# Editing a helical minibinder against an acetyltransferase

A tryptophan on a strand, surrounded by loops rich in proline, was the landmark of this binding site. It belonged to our target, an acetyltransferase of the ribosomal protein N-acetylase kind, and facing it was a minibinder of 68 residues. Every structure and effect that follows was predicted, and none was measured.

The target sequence: MNIREIQLKDNERMAEIVREVIVEMGAPKVGTAYEDKALENLYETYNKERACYFVIEVEGEVVGGAGIAHLANEAETVCELQKMYFLGSTRGKGLGMKMMHTCLSKAQEFRYEQCYIETMPYMTDAQKLYKKAGFQYLDAPMGNTGHYSCPVWMLKKFI

The starting binder: MTLEEEKEKEKKEAYKLFRKNLTRLTKDPDFFEVFYNFRKAVNEAKTPAEAIKAFKKFKKWQLEVLNQ

Backbone model:
Amino acid sequence: MNIREIQLKDNERMAEIVREVIVEMGAPKVGTAYEDKALENLYETYNKERACYFVIEVEGEVVGGAGIAHLANEAETVCELQKMYFLGSTRGKGLGMKMMHTCLSKAQEFRYEQCYIETMPYMTDAQKLYKKAGFQYLDAPMGNTGHYSCPVWMLKKFI
Amino acid sequence: MTLEEEKEKEKKEAYKLFRKNLTRLTKDPDFFEVFYNFRKAVNEAKTPAEAIKAFKKFKKWQLEVLNQ
């Protein structure tokens, strides 16, 4: 298992993974990451200041990823954990928590003070992971992620 | 009460009702379409009055579902 920063060569593979996971979970295609224009260009999207996307390899094959970036329409001290997806065949192996620690460590390195996430009600395993990582539920959304179909909002404060 | 204060009150009430009833409301077959349109209306609102209208409309829809 190896966690590394995304490279240009990973764009197509990550787009396939995200769309496969969203379909597998029964999520609506409209208003979720499925139609996100950035899926085809994840490397370019995260190749900017205070943003990073990581991929995780198992036996030399990319099987998931997650990223962090500034949360639009929020203070510069708030980031968002974005596009955290893993192939179903790789779940239950602790990959999610390892990726979570990597992303949260990078967020602190970038001097973010809080990390925000949006998710779906039926993604109960993901929500358990976020709670274990110190995220708490919010009553209302923050910022503007452009994803209008995610009705579960969580926040972790580093300080 | 100012319009900005009324907007904040309506926002708080709409989301409080929503969080309390999340499971039932998100299972309604119209939920994702209604929620998408609600979030879009709030994001595109140019005045507090437009946002207030969106929050009140979403609260009304929630009450209709909950009375079924």

That tryptophan was the target's W153, and the binder met it and the nearby loops with two helices. Each candidate was made from, and compared with, the best design up to that point, which we will call the parent sequence. All edits were to the binder.

## N43I

We begin on the binder's second helix, where N43 lay against target Y148 and hydrogen-bonded to it. With isoleucine there, the modelled interface improved. I43 gave up the hydrogen bond but touched both N144 and Y148 of the target, so nonpolar packing may have been worth more here. The edit was carried forward.

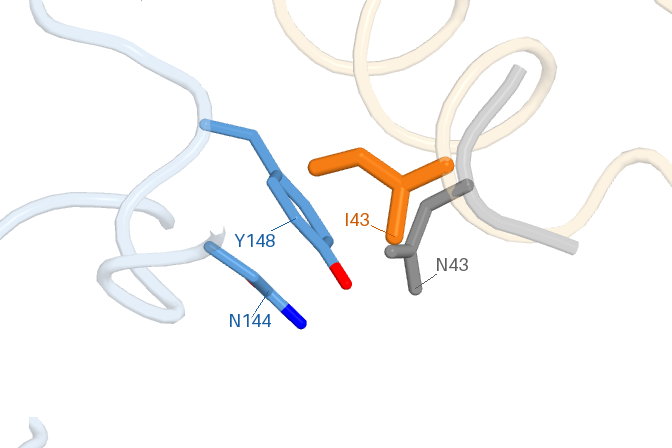
N43I, with the old side chain in gray, the new one in orange, and target N144 and Y148 in blue. Here and below, any dashes link polar atoms that lie close in one sampled model; a bond that most other predictions lack is treated as absent in the text.

## Y15I

On the first helix, isoleucine replaced Y15, which rested on target A140, P141 and W153. Computed binding went down sharply. The binder could no longer be placed reliably, perhaps because a short, branched side chain could not span the surface that the ring had covered.

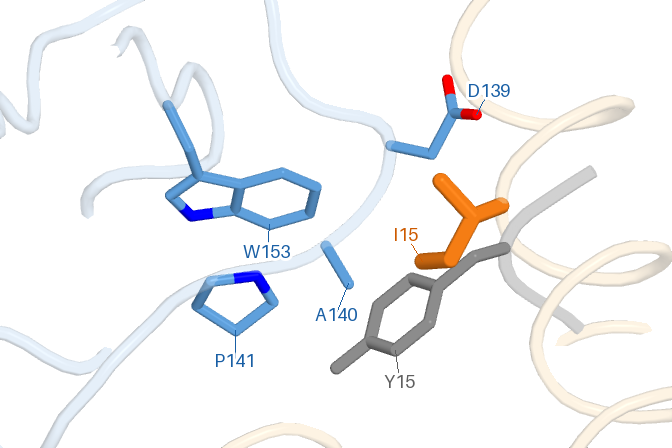
Y15I beside target D139, A140, P141 and W153.

## I43R

Back on the second helix, I43, in contact with target N144 and Y148, became arginine. This candidate was a poorer predicted binder. Arginine touched the same residues, so the contacts alone did not explain it; a flexible, charged chain may simply have suited the spot less.

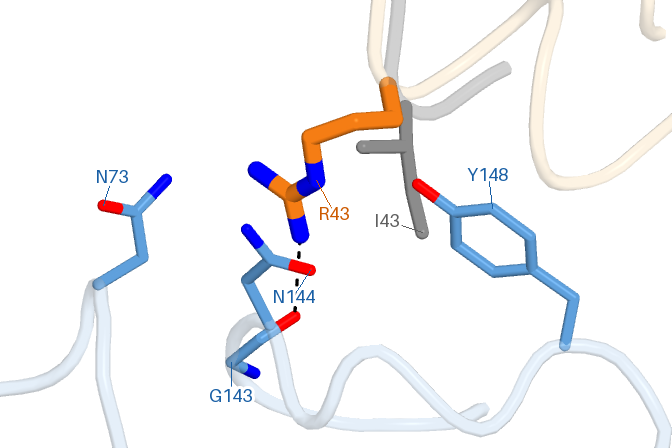
I43R with target N73, G143, N144 and Y148.

## T26H

Next, histidine took the place of T26, which sat on the first helix against target P121. Computed binding was essentially unchanged. H26 kept that contact, and binder L22 gained contacts with target P121 and P151. The position apparently had room for a ring, but the parent sequence stayed as it was.

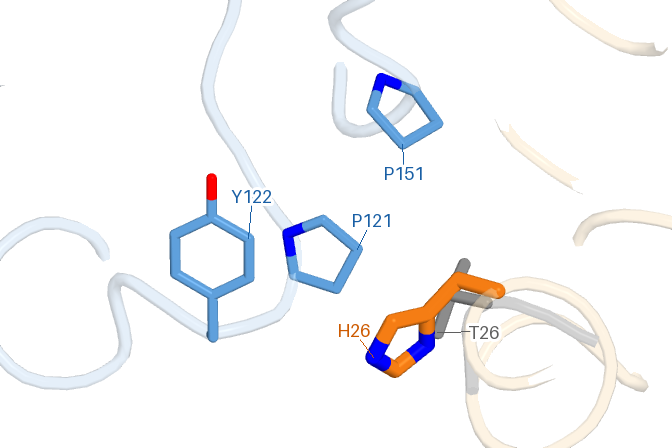
T26H near target P121, Y122 and P151.

## F35Y + R39T

This candidate changed two residues on the second helix: F35, nestled among target Y148, S149, P151 and W153, and R39, lying along target P141 and Y148. It was predicted to bind far more weakly. Y35 lost touch with W153 and T39 with P141, although binder L22 reached target P121. Thinner packing was a plausible cause, but this candidate alone could not tell us which edit was responsible.

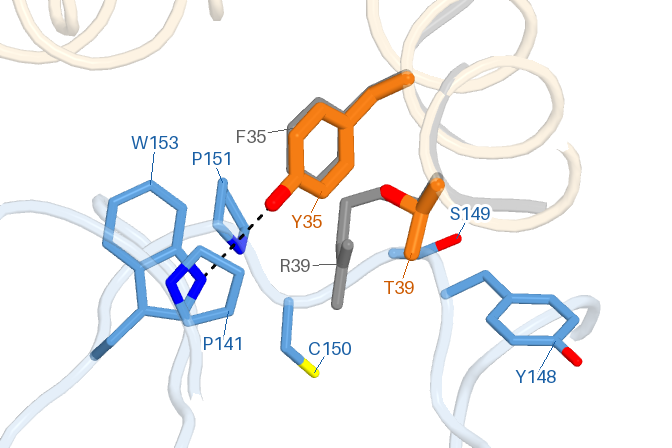
F35Y + R39T among target P141, Y148, S149, P151 and W153.

## I43Y

Tyrosine was then tried in place of I43, the binder residue against target N144 and Y148. The modelled interface deteriorated. Y43 kept both contacts and hydrogen-bonded to N144, while binder R19 gained contact with target W153 and a hydrogen bond to the backbone of target P151. Those gains did not explain the result, though the series suggested a preference for a compact, nonpolar side chain at position 43.

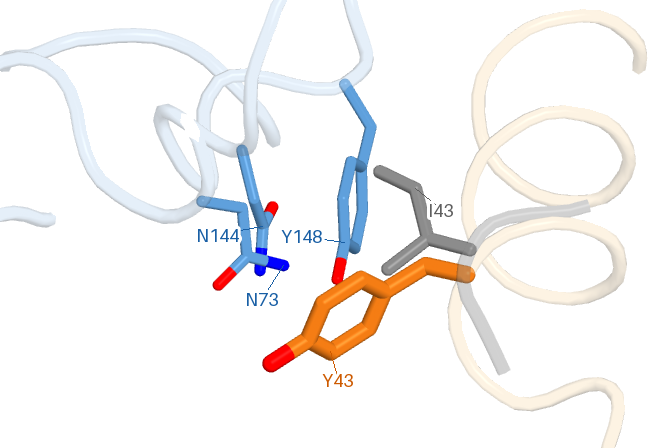
I43Y with target N73, N144 and Y148.

## F31V + F32D

Two neighbors on the second helix changed together: binder F31, which touched target P151, and binder F32, which touched target P28 and M120. The result was a much poorer predicted binder, with no dependable docking position. Removing both rings and setting a charge beside nonpolar residues probably undermined this patch, though the two effects could not be separated.

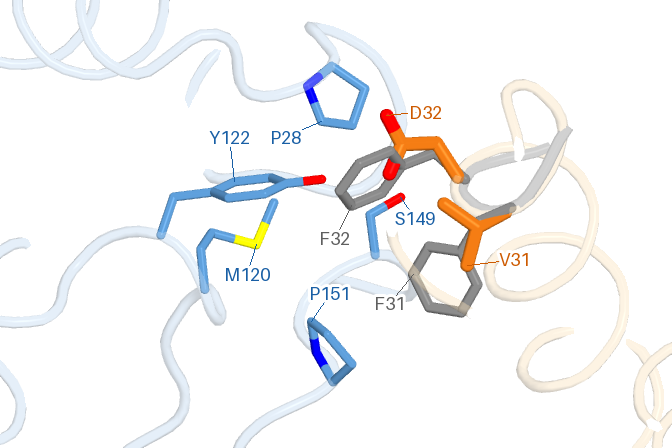
F31V + F32D laid onto the earlier design's pose, with target P28, M120, Y122, S149 and P151.

## Y36Q

Binder Y36, also on the second helix, leaned on target G31 and Y148. With glutamine there, predicted binding held about level. Q36 kept only Y148, binder K40 lost its own contact with that residue, and binder T26 gained one with target P151. This ring seemed dispensable, but the edit was not kept.

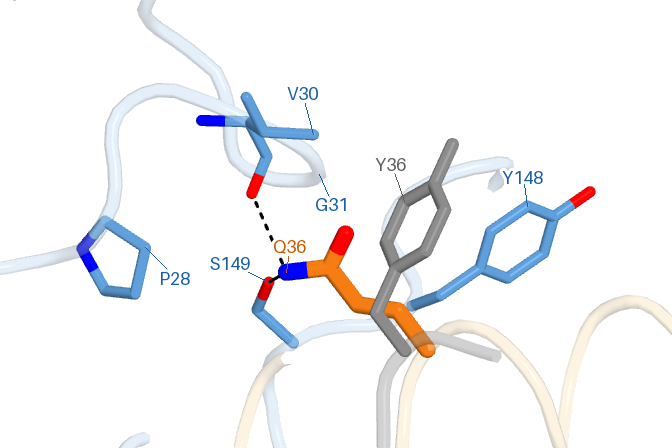
Y36Q beside target P28, V30, G31, Y148 and S149.

## F35S

Here serine replaced F35, whose ring met target Y148, S149, P151 and W153. Computed binding went down. S35 made only a hydrogen bond to the backbone of Y148. Elsewhere, binder L22 and T26 reached target P151, and the backbone of binder F32 bonded to target S149, but these additions apparently could not repay the lost ring packing.

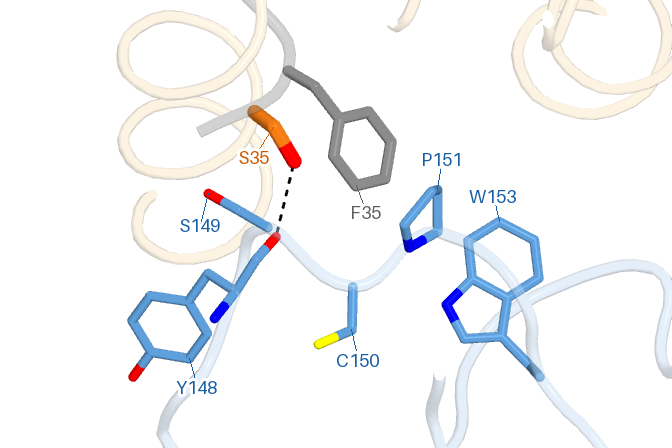
F35S among target Y148, S149, C150, P151 and W153.

## Y15I + F18A

On the first helix, Y15 covered target A140, P141 and W153, while F18 covered target P151 and W153. When they became isoleucine and alanine, the modelled interface deteriorated severely. No trustworthy pose emerged. Since Y15I had done the same alone, we learned little about F18 itself.

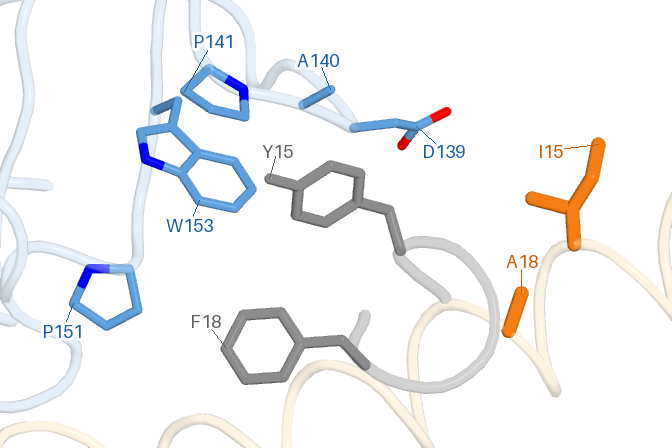
Y15I + F18A laid onto the earlier design's pose, with target A140, P141, P151 and W153.

## F35W

Now F35, set against target Y148, S149, P151 and W153, became tryptophan. The candidate was predicted to bind worse. W35 hydrogen-bonded to the backbone and side chain of target S149 and touched C150, P151 and W153. However, it no longer touched target Y148, and neither did binder R39, K40 or I43. The larger ring may have pushed the helix and that tyrosine apart.

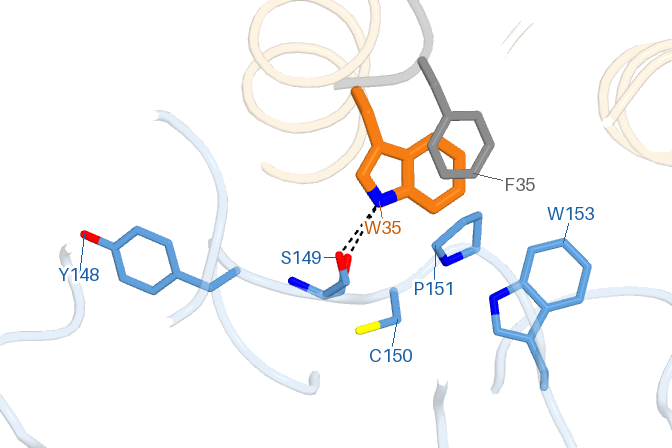
F35W with target Y148, S149, C150, P151 and W153.

## F35I

Isoleucine had its turn at F35, in the same hollow between target Y148, S149, P151 and W153. Weaker binding was predicted. I35 only grazed Y148 and S149, suggesting that nonpolar character without the reach of a ring was insufficient. A new hydrogen bond from binder R19 to the backbone of target P151, and a salt bridge from binder R39 to target E118, did not compensate.

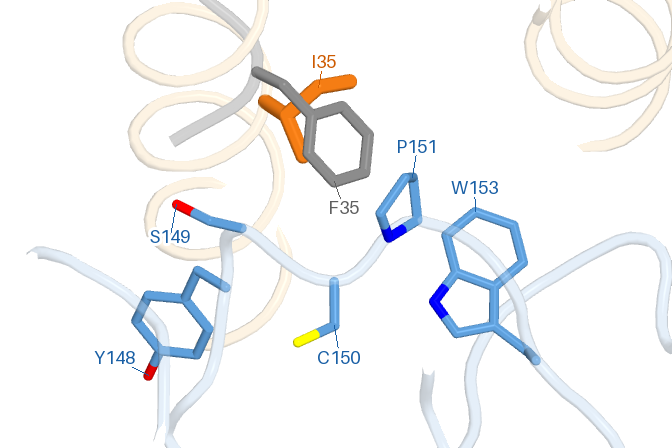
F35I beside target Y148, S149, C150, P151 and W153.

## Y15M + F18V

Methionine replaced Y15, which lay on target A140, P141 and W153, and valine replaced F18, which lay on target P151 and W153. Together they made a poorer predicted binder. M15 retained the tyrosine's partners, whereas V18 merely brushed W153. That hinted at lost packing at position 18, but did not clear the methionine. Binder L22 and F32 also gained contact with target P151, and binder R39 paired with target E118.

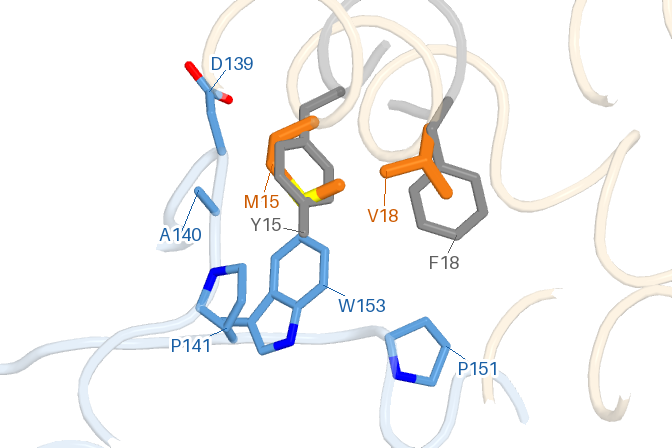
Y15M + F18V near target A140, P141, P151 and W153.

## F35Y

This time tyrosine alone replaced F35, adding a hydroxyl to the ring that met target Y148, S149, P151 and W153. Computed binding went up. Y35 rested on S149 and P151 and hydrogen-bonded to W153. Binder R19 gained contact with target W153 and a bond to the backbone of target D139, and binder L22 reached target P121.

Tyrosine probably preserved a well-sized ring while adding a polar anchor, and it joined N43I in the parent sequence. In hindsight, the large loss with F35Y + R39T pointed to R39T, at least in that pairing.

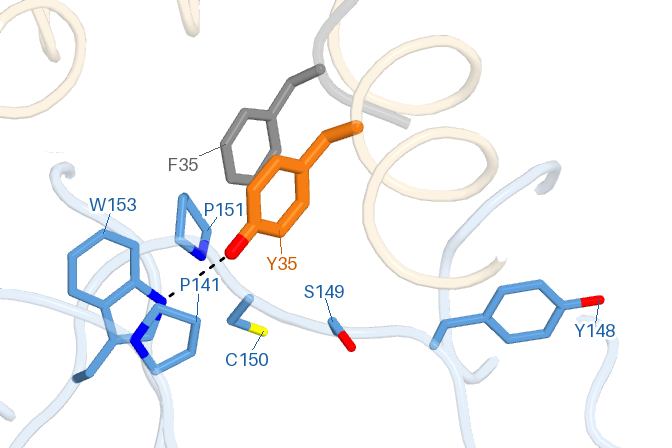
F35Y among target P141, Y148, S149, P151 and W153.

## Y15M

In the new parent sequence, Y15 still covered target A140, P141 and W153, and methionine was substituted on its own. The candidate was predicted to bind far worse, and its placement on the target was uncertain. The flat ring seemed important, although the contacts did not explain why methionine had held a pose earlier, alongside V18 and F35.

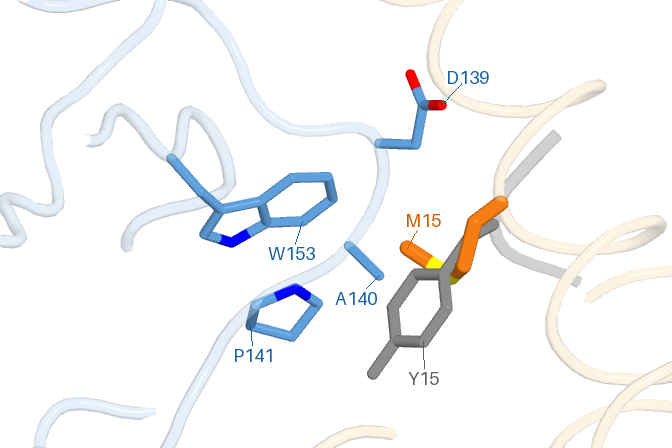
Y15M beside target D139, A140, P141 and W153.

## R39L

Leucine then replaced R39, which touched target P141 and hydrogen-bonded to the backbone of target G143. Computed binding fell steeply, leaving no convincing bound arrangement. Like threonine before it, leucine lacked arginine's length and charged tip, either of which may have mattered here.

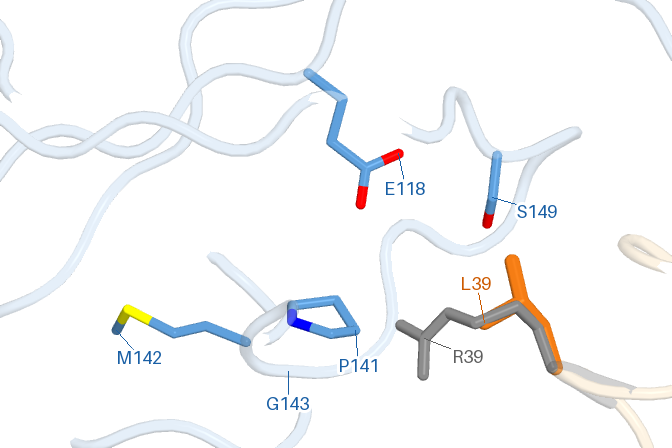
R39L laid onto the earlier design's pose, with target E118, P141, M142, G143 and S149.

## R19V + T26Y

Both of these edits fell on the first helix. R19 had touched target D139 and W153, forming a salt bridge with D139 and a hydrogen bond to its backbone, while T26 had touched target P121. With valine and tyrosine in their places, the candidate was predicted to bind more tightly.

V19 lost the polar bonds but still met D139 and W153, and Y26 lay on P121. Binder Y36 gained contact with target V30, and binder R39 formed a salt bridge with target E118. Aromatic rings often stack well on proline, and exposed salt bridges can be worth little, but histidine at 26 had made no clear difference and neither edit was tested alone. Both were kept.

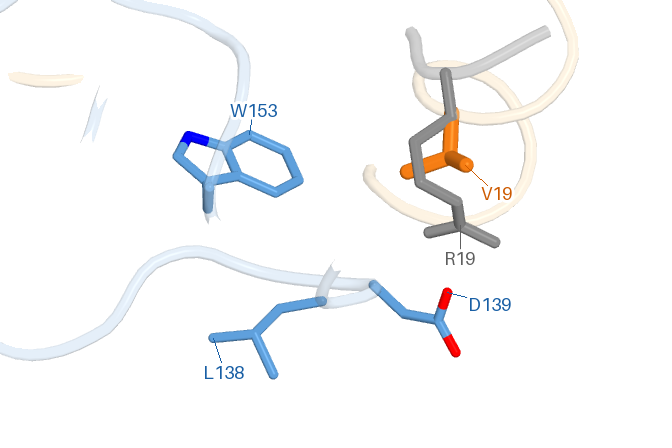
R19V with target L138, D139 and W153.

## What the target wants from a binder

That last candidate was the best overall, carrying R19V + T26Y + F35Y + N43I. It was a far better predicted binder than the starting design, and its interface was modelled with confidence.

The final sequence: MTLEEEKEKEKKEAYKLFVKNLTRLYKDPDFFEVYYNFRKAVIEAKTPAEAIKAFKKFKKWQLEVLNQ

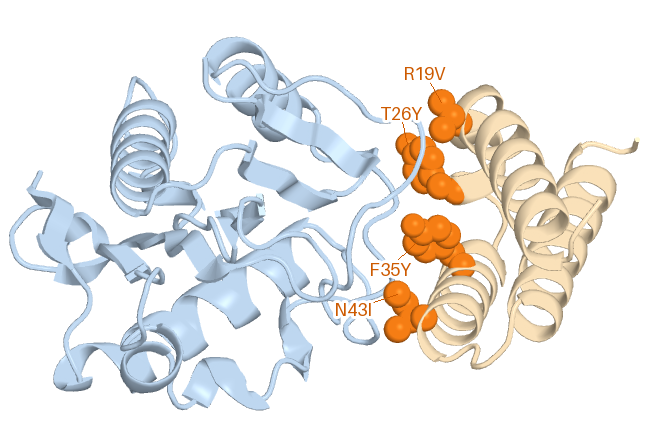
The whole final complex, with the target in pale blue, the binder in pale orange, and side chains that differ from the start as orange spheres.

So what did the predictions favor? Above all, they favored aromatic rings around target W153 and the nearby prolines. Binder position 15 did best with tyrosine, as did position 35, where it could hydrogen-bond to W153. Binder F18, F31 and F32 extended that surface, though they were changed only in pairs of edits. Arginine was favored at 39, within reach of target P141 and E118, and compact, nonpolar isoleucine at 43, against target N144 and Y148. Valine at 19 and tyrosine at 26 were favored together, while position 36 tolerated glutamine.

The predictions argued against trading the rings at 15 and 35 for nonaromatic side chains, enlarging 35 to tryptophan, shortening 39, putting arginine or tyrosine at 43, or combining valine at 31 with aspartate at 32. Extra hydrogen bonds alone did not ensure better computed binding; they seemed to help when the side chain also fitted its place.